The target is the sporulation initiation factor Spo0A from an unclassified Clostridium, possibly a single domain of it: MTPCWYTLLKERIFLDEDNQLTAKIMILLNNLGLSPNLCGYSYLKRAIEMGYWDPTVLYHVTKMVYPDIAREYHTTVASVERAIRHCIDVIWERGNKELYYCILRGVNMEKPTNSSFIASLTESLRFLDKCRQS

The starting design is a 75-residue minibinder: SSQEEFYDMVLEINAERMMYLYNNNPTFKKKFKEFLKEQGIDADDFDEAMEKIIKNIDLMKKLIKFLVKAYKELQ

Modelled complex:
Amino acid sequence: MTPCWYTLLKERIFLDEDNQLTAKIMILLNNLGLSPNLCGYSYLKRAIEMGYWDPTVLYHVTKMVYPDIAREYHTTVASVERAIRHCIDVIWERGNKELYYCILRGVNMEKPTNSSFIASLTESLRFLDKCRQS
Amino acid sequence: SSQEEFYDMVLEINAERMMYLYNNNPTFKKKFKEFLKEQGIDADDFDEAMEKIIKNIDLMKKLIKFLVKAYKELQ
Repeated sequence: MTPCWYTLLKERIFLDEDNQLTAKIMILLNNLGLSPNLCGYSYLKRAIEMGYWDPTVLYHVTKMVYPDIAREYHTTVASVERAIRHCIDVIWERGNKELYYCILRGVNMEKPTNSSFIASLTESLRFLDKCRQS
Repeated sequence: SSQEEFYDMVLEINAERMMYLYNNNPTFKKKFKEFLKEQGIDADDFDEAMEKIIKNIDLMKKLIKFLVKAYKELQ
């Protein structure tokens, strides 16, 4: 049986449209301690969007995700990889890594790889959407 | 606000695990009750407590900090 407070909580969150997905990604990244001024911020946002709509791309981010981002932003795969890694370093050094642990529901406190970070945030967003599709 | 929505999302992500731990882990239940006392939350059960917490962003923030600490200690 679903408690009233849980139902109310779900009703306050919307993931019905693409621009709402992008807004939710930005909310997560901002509150984890990332600034939109970091190049990797935009790359992470795009990578999570891609994985949200097609989770299979997250199996091989270097082959399935980074080339598209590199093309879109007129840069290289290596630069995309390094910029995303820097964002994760920022979260781990000066950001809110404790909130990332809570988003994972206490599964792993180790500093994630790029693909693990992208997959974790993507799955959290898909979890929120799944709770509303009945 | 953006911050309110963040805490809503994090709480929803954790809702089922919190309910499970409260009902099945006596250490978590004790820690949760201590948290409620520290915040001055008067509630007879978990659901009543959560109804009060989600109405106040400052309480939601404190609950998230509690969860992080509790998860680490239960590991």

The site is mostly helical. The binder's first helix lies across a largely nonpolar target surface that includes Leu9, Ile13, Ile27, Leu28 and Leu128, with Arg12 and Arg105 nearby. Its third helix meets the target's Trp5, and its fourth meets the target's Glu98, Tyr101 and Cys102. All structures and binding effects described here are calculated, not measured.

## Round 1: position 6

Q: What happens on changing the binder's phenylalanine 6 to tryptophan?

A: The variant comes out far behind in the prediction. Phe6, in the first helix, rests against the target's Ile27, Leu28, Asn31 and Leu99. The larger ring may fit poorly there, but the variant yields no reliable model of the complex, so its contacts are unknown.

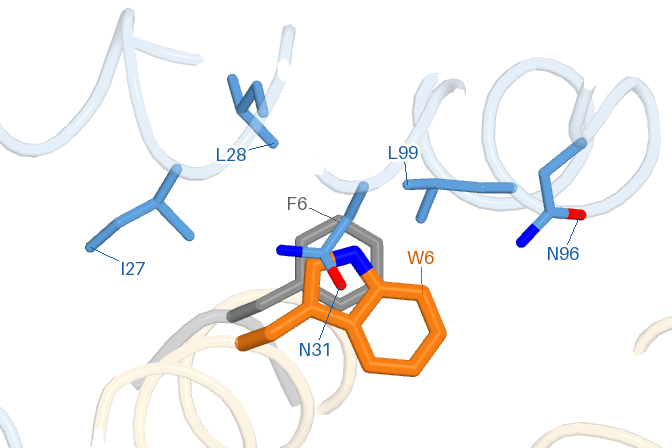
Phenylalanine 6 to tryptophan beside Ile27, Leu28 and Leu99, with the old side chain gray, the new one orange and target residues blue. Each close-up shows one of several predicted models, with close polar atoms joined by dashes; the text counts only contacts that most of the models share.

## Round 2: position 13

Q: How about isoleucine 13 to arginine, further along that helix?

A: This is predicted to weaken binding. Isoleucine touches the target's Ile103, Arg105 and Leu128. Arginine hydrogen-bonds to the target's Ser124 and Ile103 backbone, but leaves Leu128 and brings positive charge near Arg105. Those costs may outweigh the new bonds here.

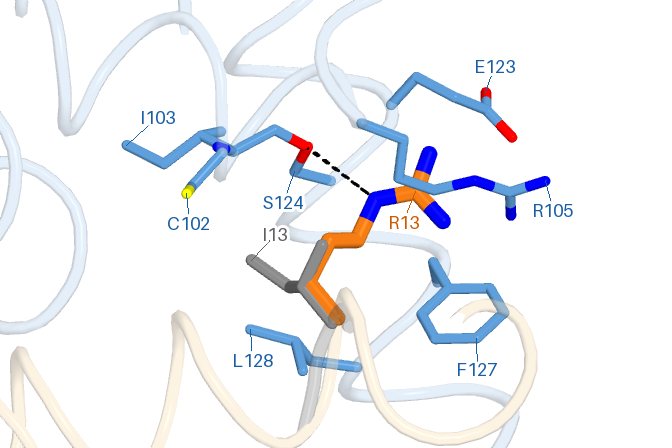
Isoleucine 13 to arginine, with the target's Ile103, Arg105 and Ser124.

## Round 3: position 8

Q: What does aspartate 8 to leucine do in the first helix?

A: The prediction is about level, so the working design stays. Leucine keeps aspartate's contacts with the target's Leu9, Arg12 and Ile13 but cannot form its salt bridge to Arg12. The binder's Glu4 takes up that pairing, which may cover the loss.

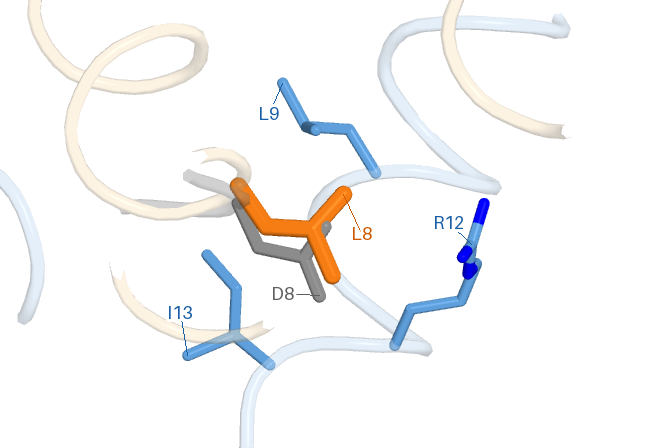
Aspartate 8 to leucine, beside the target's Leu9, Arg12 and Ile13.

## Round 4: position 13

Q: And isoleucine 13 to histidine?

A: Histidine comes out behind in the prediction. It keeps the target's Ile103 and Leu128, reaches Phe127 and hydrogen-bonds to the Ser124 backbone, while losing Arg105. A polar ring perhaps suits these mostly greasy neighbors less well than isoleucine does.

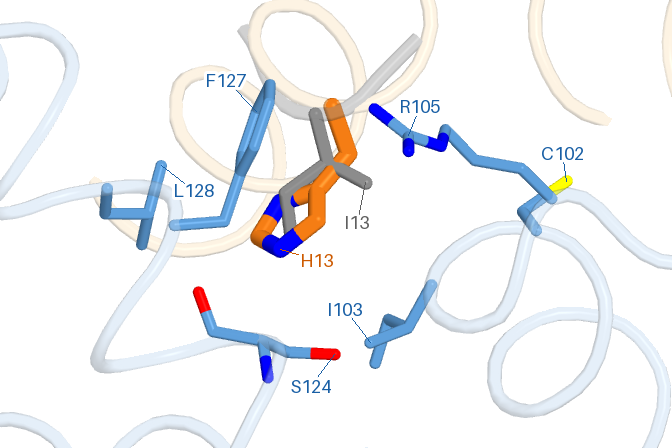
Isoleucine 13 to histidine, among the target's Ile103, Ser124, Phe127 and Leu128.

## Round 5: position 54

Q: In the third helix, what follows from isoleucine 54 to valine?

A: Predicted binding is essentially unchanged, and isoleucine stays. Valine, one carbon smaller, still touches the target's Trp5, keeps the backbone hydrogen bond to Arg12 and trades Leu8 for Leu9. The exchange looks roughly even.

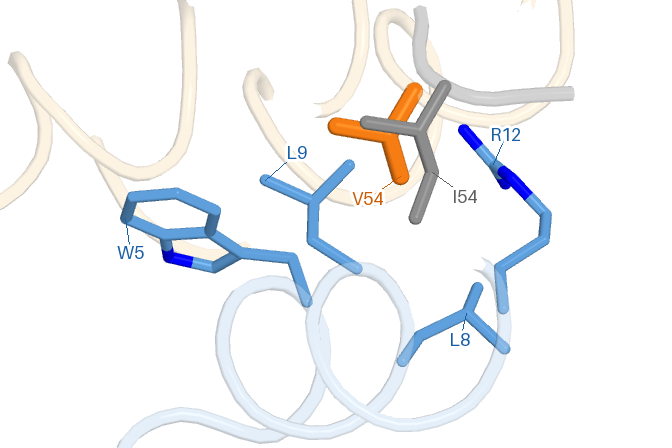
Isoleucine 54 to valine, near the target's Trp5, Leu8, Leu9 and Arg12.

## Round 6: position 12

Q: Back in the first helix, what about glutamate 12 to isoleucine?

A: The change is predicted to strengthen binding and enters the working design. Glutamate touches the target's Leu128 and forms a salt bridge with Arg132. Isoleucine gives up the bridge but nestles among the target's Tyr6, Leu9, Lys10, Ile13, Leu128 and Cys131. Covering this largely hydrophobic patch seems worth more than the charge pair.

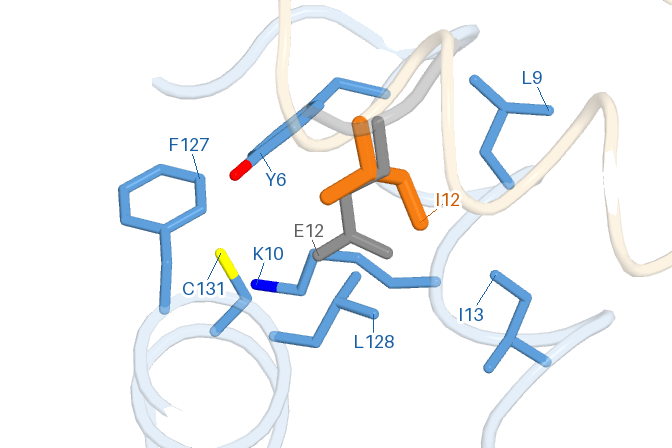
Glutamate 12 to isoleucine, among the target's Tyr6, Leu9, Ile13, Leu128 and Cys131.

## Round 7: position 8

Q: How does aspartate 8 to serine fare?

A: Serine comes out ahead in the prediction and is carried forward. Aspartate's salt bridge to the target's Arg12 becomes a hydrogen bond, and its contacts with Leu9 and Ile13 disappear. The binder's Glu4 now pairs with Arg12. Glu4 does so with leucine at position 8 too, so serine's advantage may lie in its small size and hydroxyl group.

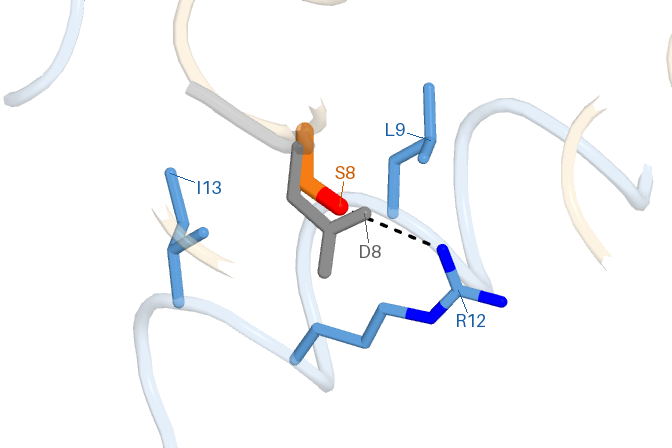
Aspartate 8 to serine, beside the target's Leu9, Arg12 and Ile13.

## Round 8: position 9

Q: Next door, what is the effect of methionine 9 to phenylalanine?

A: Binding is predicted to weaken. Methionine reaches the target's Ile13, Lys24, Ile27, Leu28 and Leu128. Phenylalanine keeps only the two leucines, turning toward Ser124 and Leu125 instead. A long, flexible chain probably follows this surface better than a rigid ring.

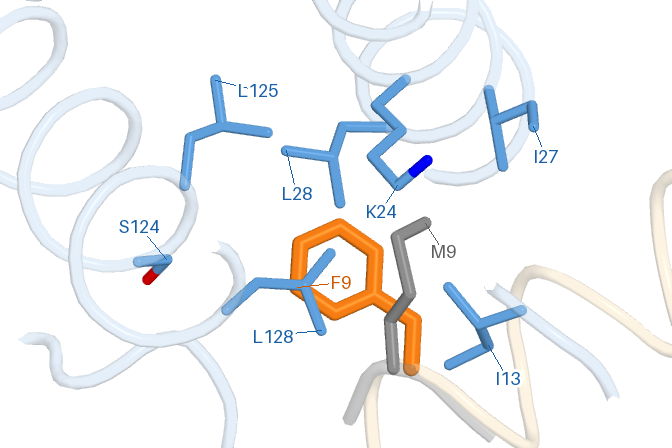
Methionine 9 to phenylalanine, with the target's Ile13, Ile27, Leu28 and Leu128.

## Round 9: positions 4 and 13

Q: What if glutamate 4 to glutamine comes with isoleucine 13 to alanine?

A: Together they come out behind in the prediction. Glutamine still touches the target's Arg12 but loses the salt bridge, and the binder's Ser8 loses its hydrogen bond there. Alanine only grazes the target's Arg105 and Leu128, where isoleucine sits snugly. Either change could be responsible.

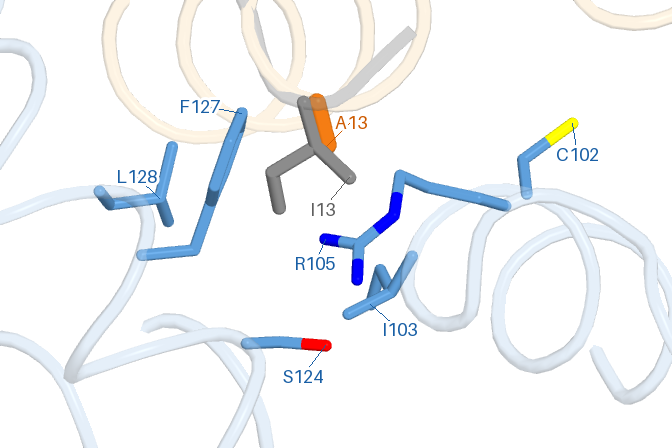
Isoleucine 13 to alanine, near the target's Ile103, Arg105 and Leu128.

## Round 10: positions 6 and 8

Q: What comes of phenylalanine 6 to glutamate with serine 8 to glutamine?

A: The pair is predicted to weaken binding greatly. Glutamate retains only the target's Asn31, abandoning Ile27, Leu28, Leu99 and Ile103. Glutamine lies against the target's Leu9, Arg12 and Ile13 without serine's hydrogen bond. A charge in that greasy hollow is a plausible cause, though neither change is tested alone.

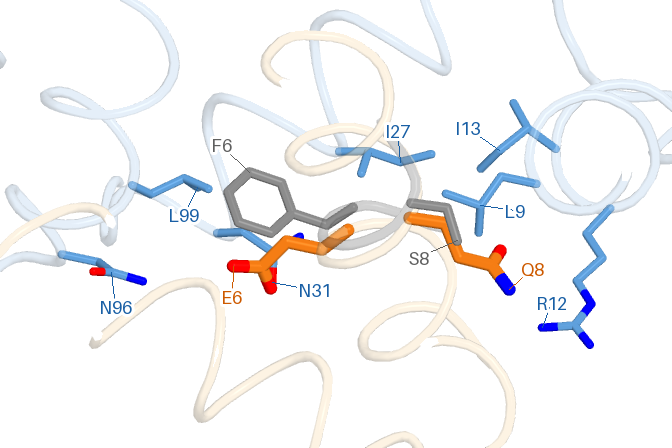
Phenylalanine 6 to glutamate and serine 8 to glutamine, with the target's Arg12, Ile27, Asn31 and Leu99.

## Round 11: positions 17 and 47

Q: How does the binder take arginine 17 to leucine plus aspartate 47 to isoleucine?

A: It falls far behind in the prediction. In the working design, Arg17 in the first helix hydrogen-bonds to the backbone of the target's Arg105, and Asp47 in the third to the target's Trp5. Neither new side chain can make such bonds. With no dependable model of this complex, the cause remains uncertain.

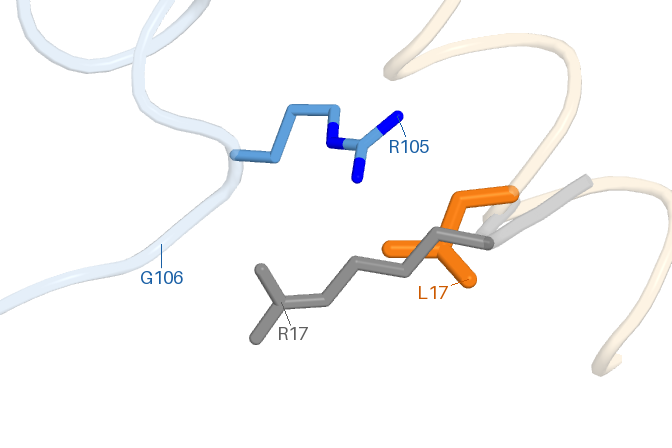
Arginine 17 to leucine, laid onto the earlier design's pose beside the target's Arg105 and Gly106.

## Round 12: position 13

Q: With Ser8 and Ile12 in the binder, what does isoleucine 13 to arginine do?

A: It comes out about even in the prediction and is not adopted. Arginine again bonds to the target's Ser124 and Ile103 backbone and sits near the like-charged Arg105. This time it also keeps Leu128, which may explain the milder result compared with round 2.

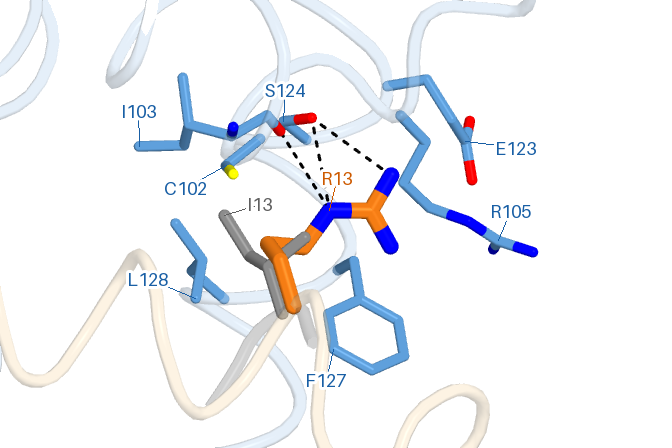
Isoleucine 13 to arginine, with the target's Ile103, Arg105, Ser124 and Leu128.

## Round 13: positions 9 and 11

Q: What about methionine 9 to valine alongside leucine 11 to valine?

A: A large weakening of binding is predicted. The binder's Val9 keeps the target's Ile13 and Leu128 but falls short of Lys24, Ile27 and Leu28. Its Val11 touches the target's Leu9, which leucine only brushes. Lost reach may matter, as may valine's poor helix-forming tendency, but the two changes cannot be separated.

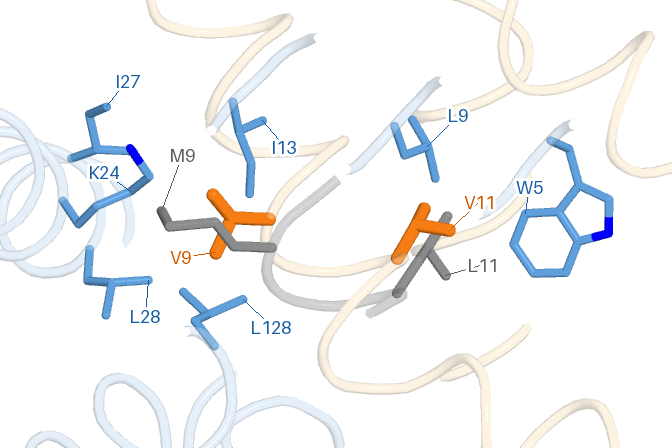
Methionine 9 to valine and leucine 11 to valine, with the target's Leu9, Ile13, Leu28 and Leu128.

## Round 14: position 6

Q: How does phenylalanine 6 to tryptophan fare in the current working design?

A: It comes out behind in the prediction. Tryptophan touches the same target residues as phenylalanine: Ile27, Leu28, Asn31, Leu99 and Ile103. Elsewhere, the binder loses Ser8's hydrogen bond and gains a salt bridge from Lys72 to the target's Glu98. The contacts offer no clear explanation, though excess bulk would fit both tryptophan rounds.

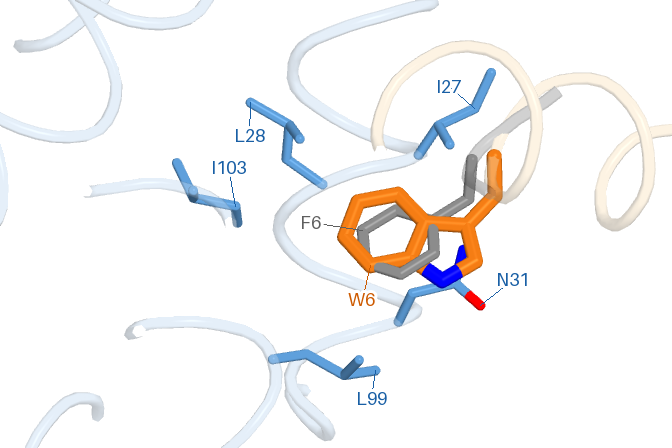
Phenylalanine 6 to tryptophan, among the target's Ile27, Leu28, Asn31, Leu99 and Ile103.

## Round 15: position 12

Q: What is the result of isoleucine 12 to serine?

A: Serine is predicted to weaken binding sharply. It merely skims the target's Tyr6, Leu9, Lys10, Ile13 and Leu128 and loses Cys131, all of which isoleucine covers. Together with round 6, this suggests that the position needs hydrophobic bulk, and that simply removing glutamate's charge is not enough.

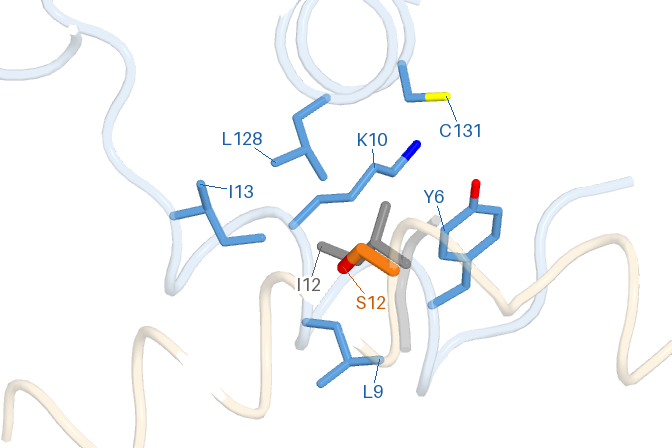
Isoleucine 12 to serine, among the target's Tyr6, Leu9, Ile13, Leu128 and Cys131.

## Round 16: positions 54 and 64

Q: What happens when isoleucine 54 to valine joins isoleucine 64 to valine?

A: The pair comes out ahead in the prediction, and both are kept. Val54 holds the target's Trp5, Leu9 and Arg12 but releases Leu8. In the fourth helix, Val64 settles against the target's Cys102, which isoleucine hardly reaches. The binder's Leu67, Val68 and Tyr71 gain contacts with the target's Cys102, Tyr101 and Arg105, respectively, suggesting a closer-seated helix. Val54 alone is neutral in round 5, which hints at Val64, but that test uses an earlier design.

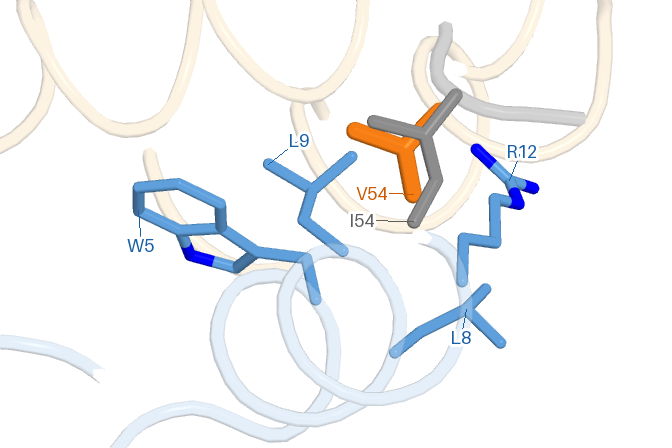
Isoleucine 54 to valine, near the target's Trp5, Leu8, Leu9 and Arg12.

## The final design

The best design carries Ser8, Ile12, Val54 and Val64, and comes out far ahead of the start in the prediction, with a confidently modelled interface: SSQEEFYSMVLIINAERMMYLYNNNPTFKKKFKEFLKEQGIDADDFDEAMEKIVKNIDLMKKLVKFLVKAYKELQ

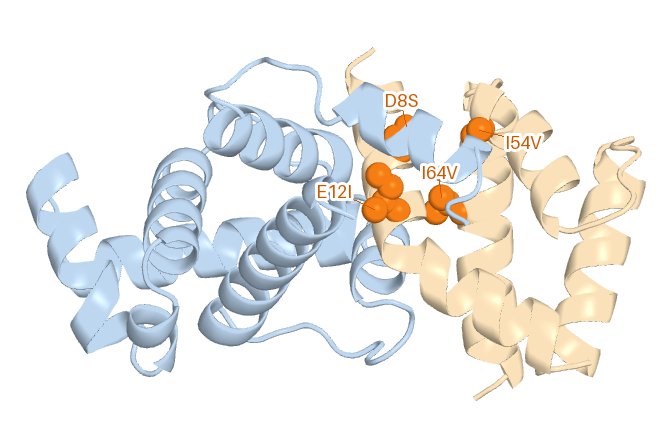
The final complex, with the target pale blue, the binder pale orange and the side chains that differ from the start as orange spheres.

## What this target wants

The predictions favor a well-fitted hydrophobic face on the binder's first helix: phenylalanine at 6, long and flexible methionine at 9, and isoleucine at 12 and 13. Beside it, they favor a small serine at 8, which shares the target's Arg12 with the binder's Glu4.

The final model also keeps hydrogen bonds from the binder's Arg17 and Asp47 to the target's Arg105 backbone and Trp5, although neither residue is tested alone. Valines at binder positions 54 and 64 are favored as a pair, against the target's Trp5 and Cys102.

The predictions argue against larger or stiffer side chains at binder positions 6 and 9, small or charged ones at 12, and, less certainly, a charge at 6 or a short chain at 9. At 13, polar replacements add hydrogen bonds yet at best match isoleucine.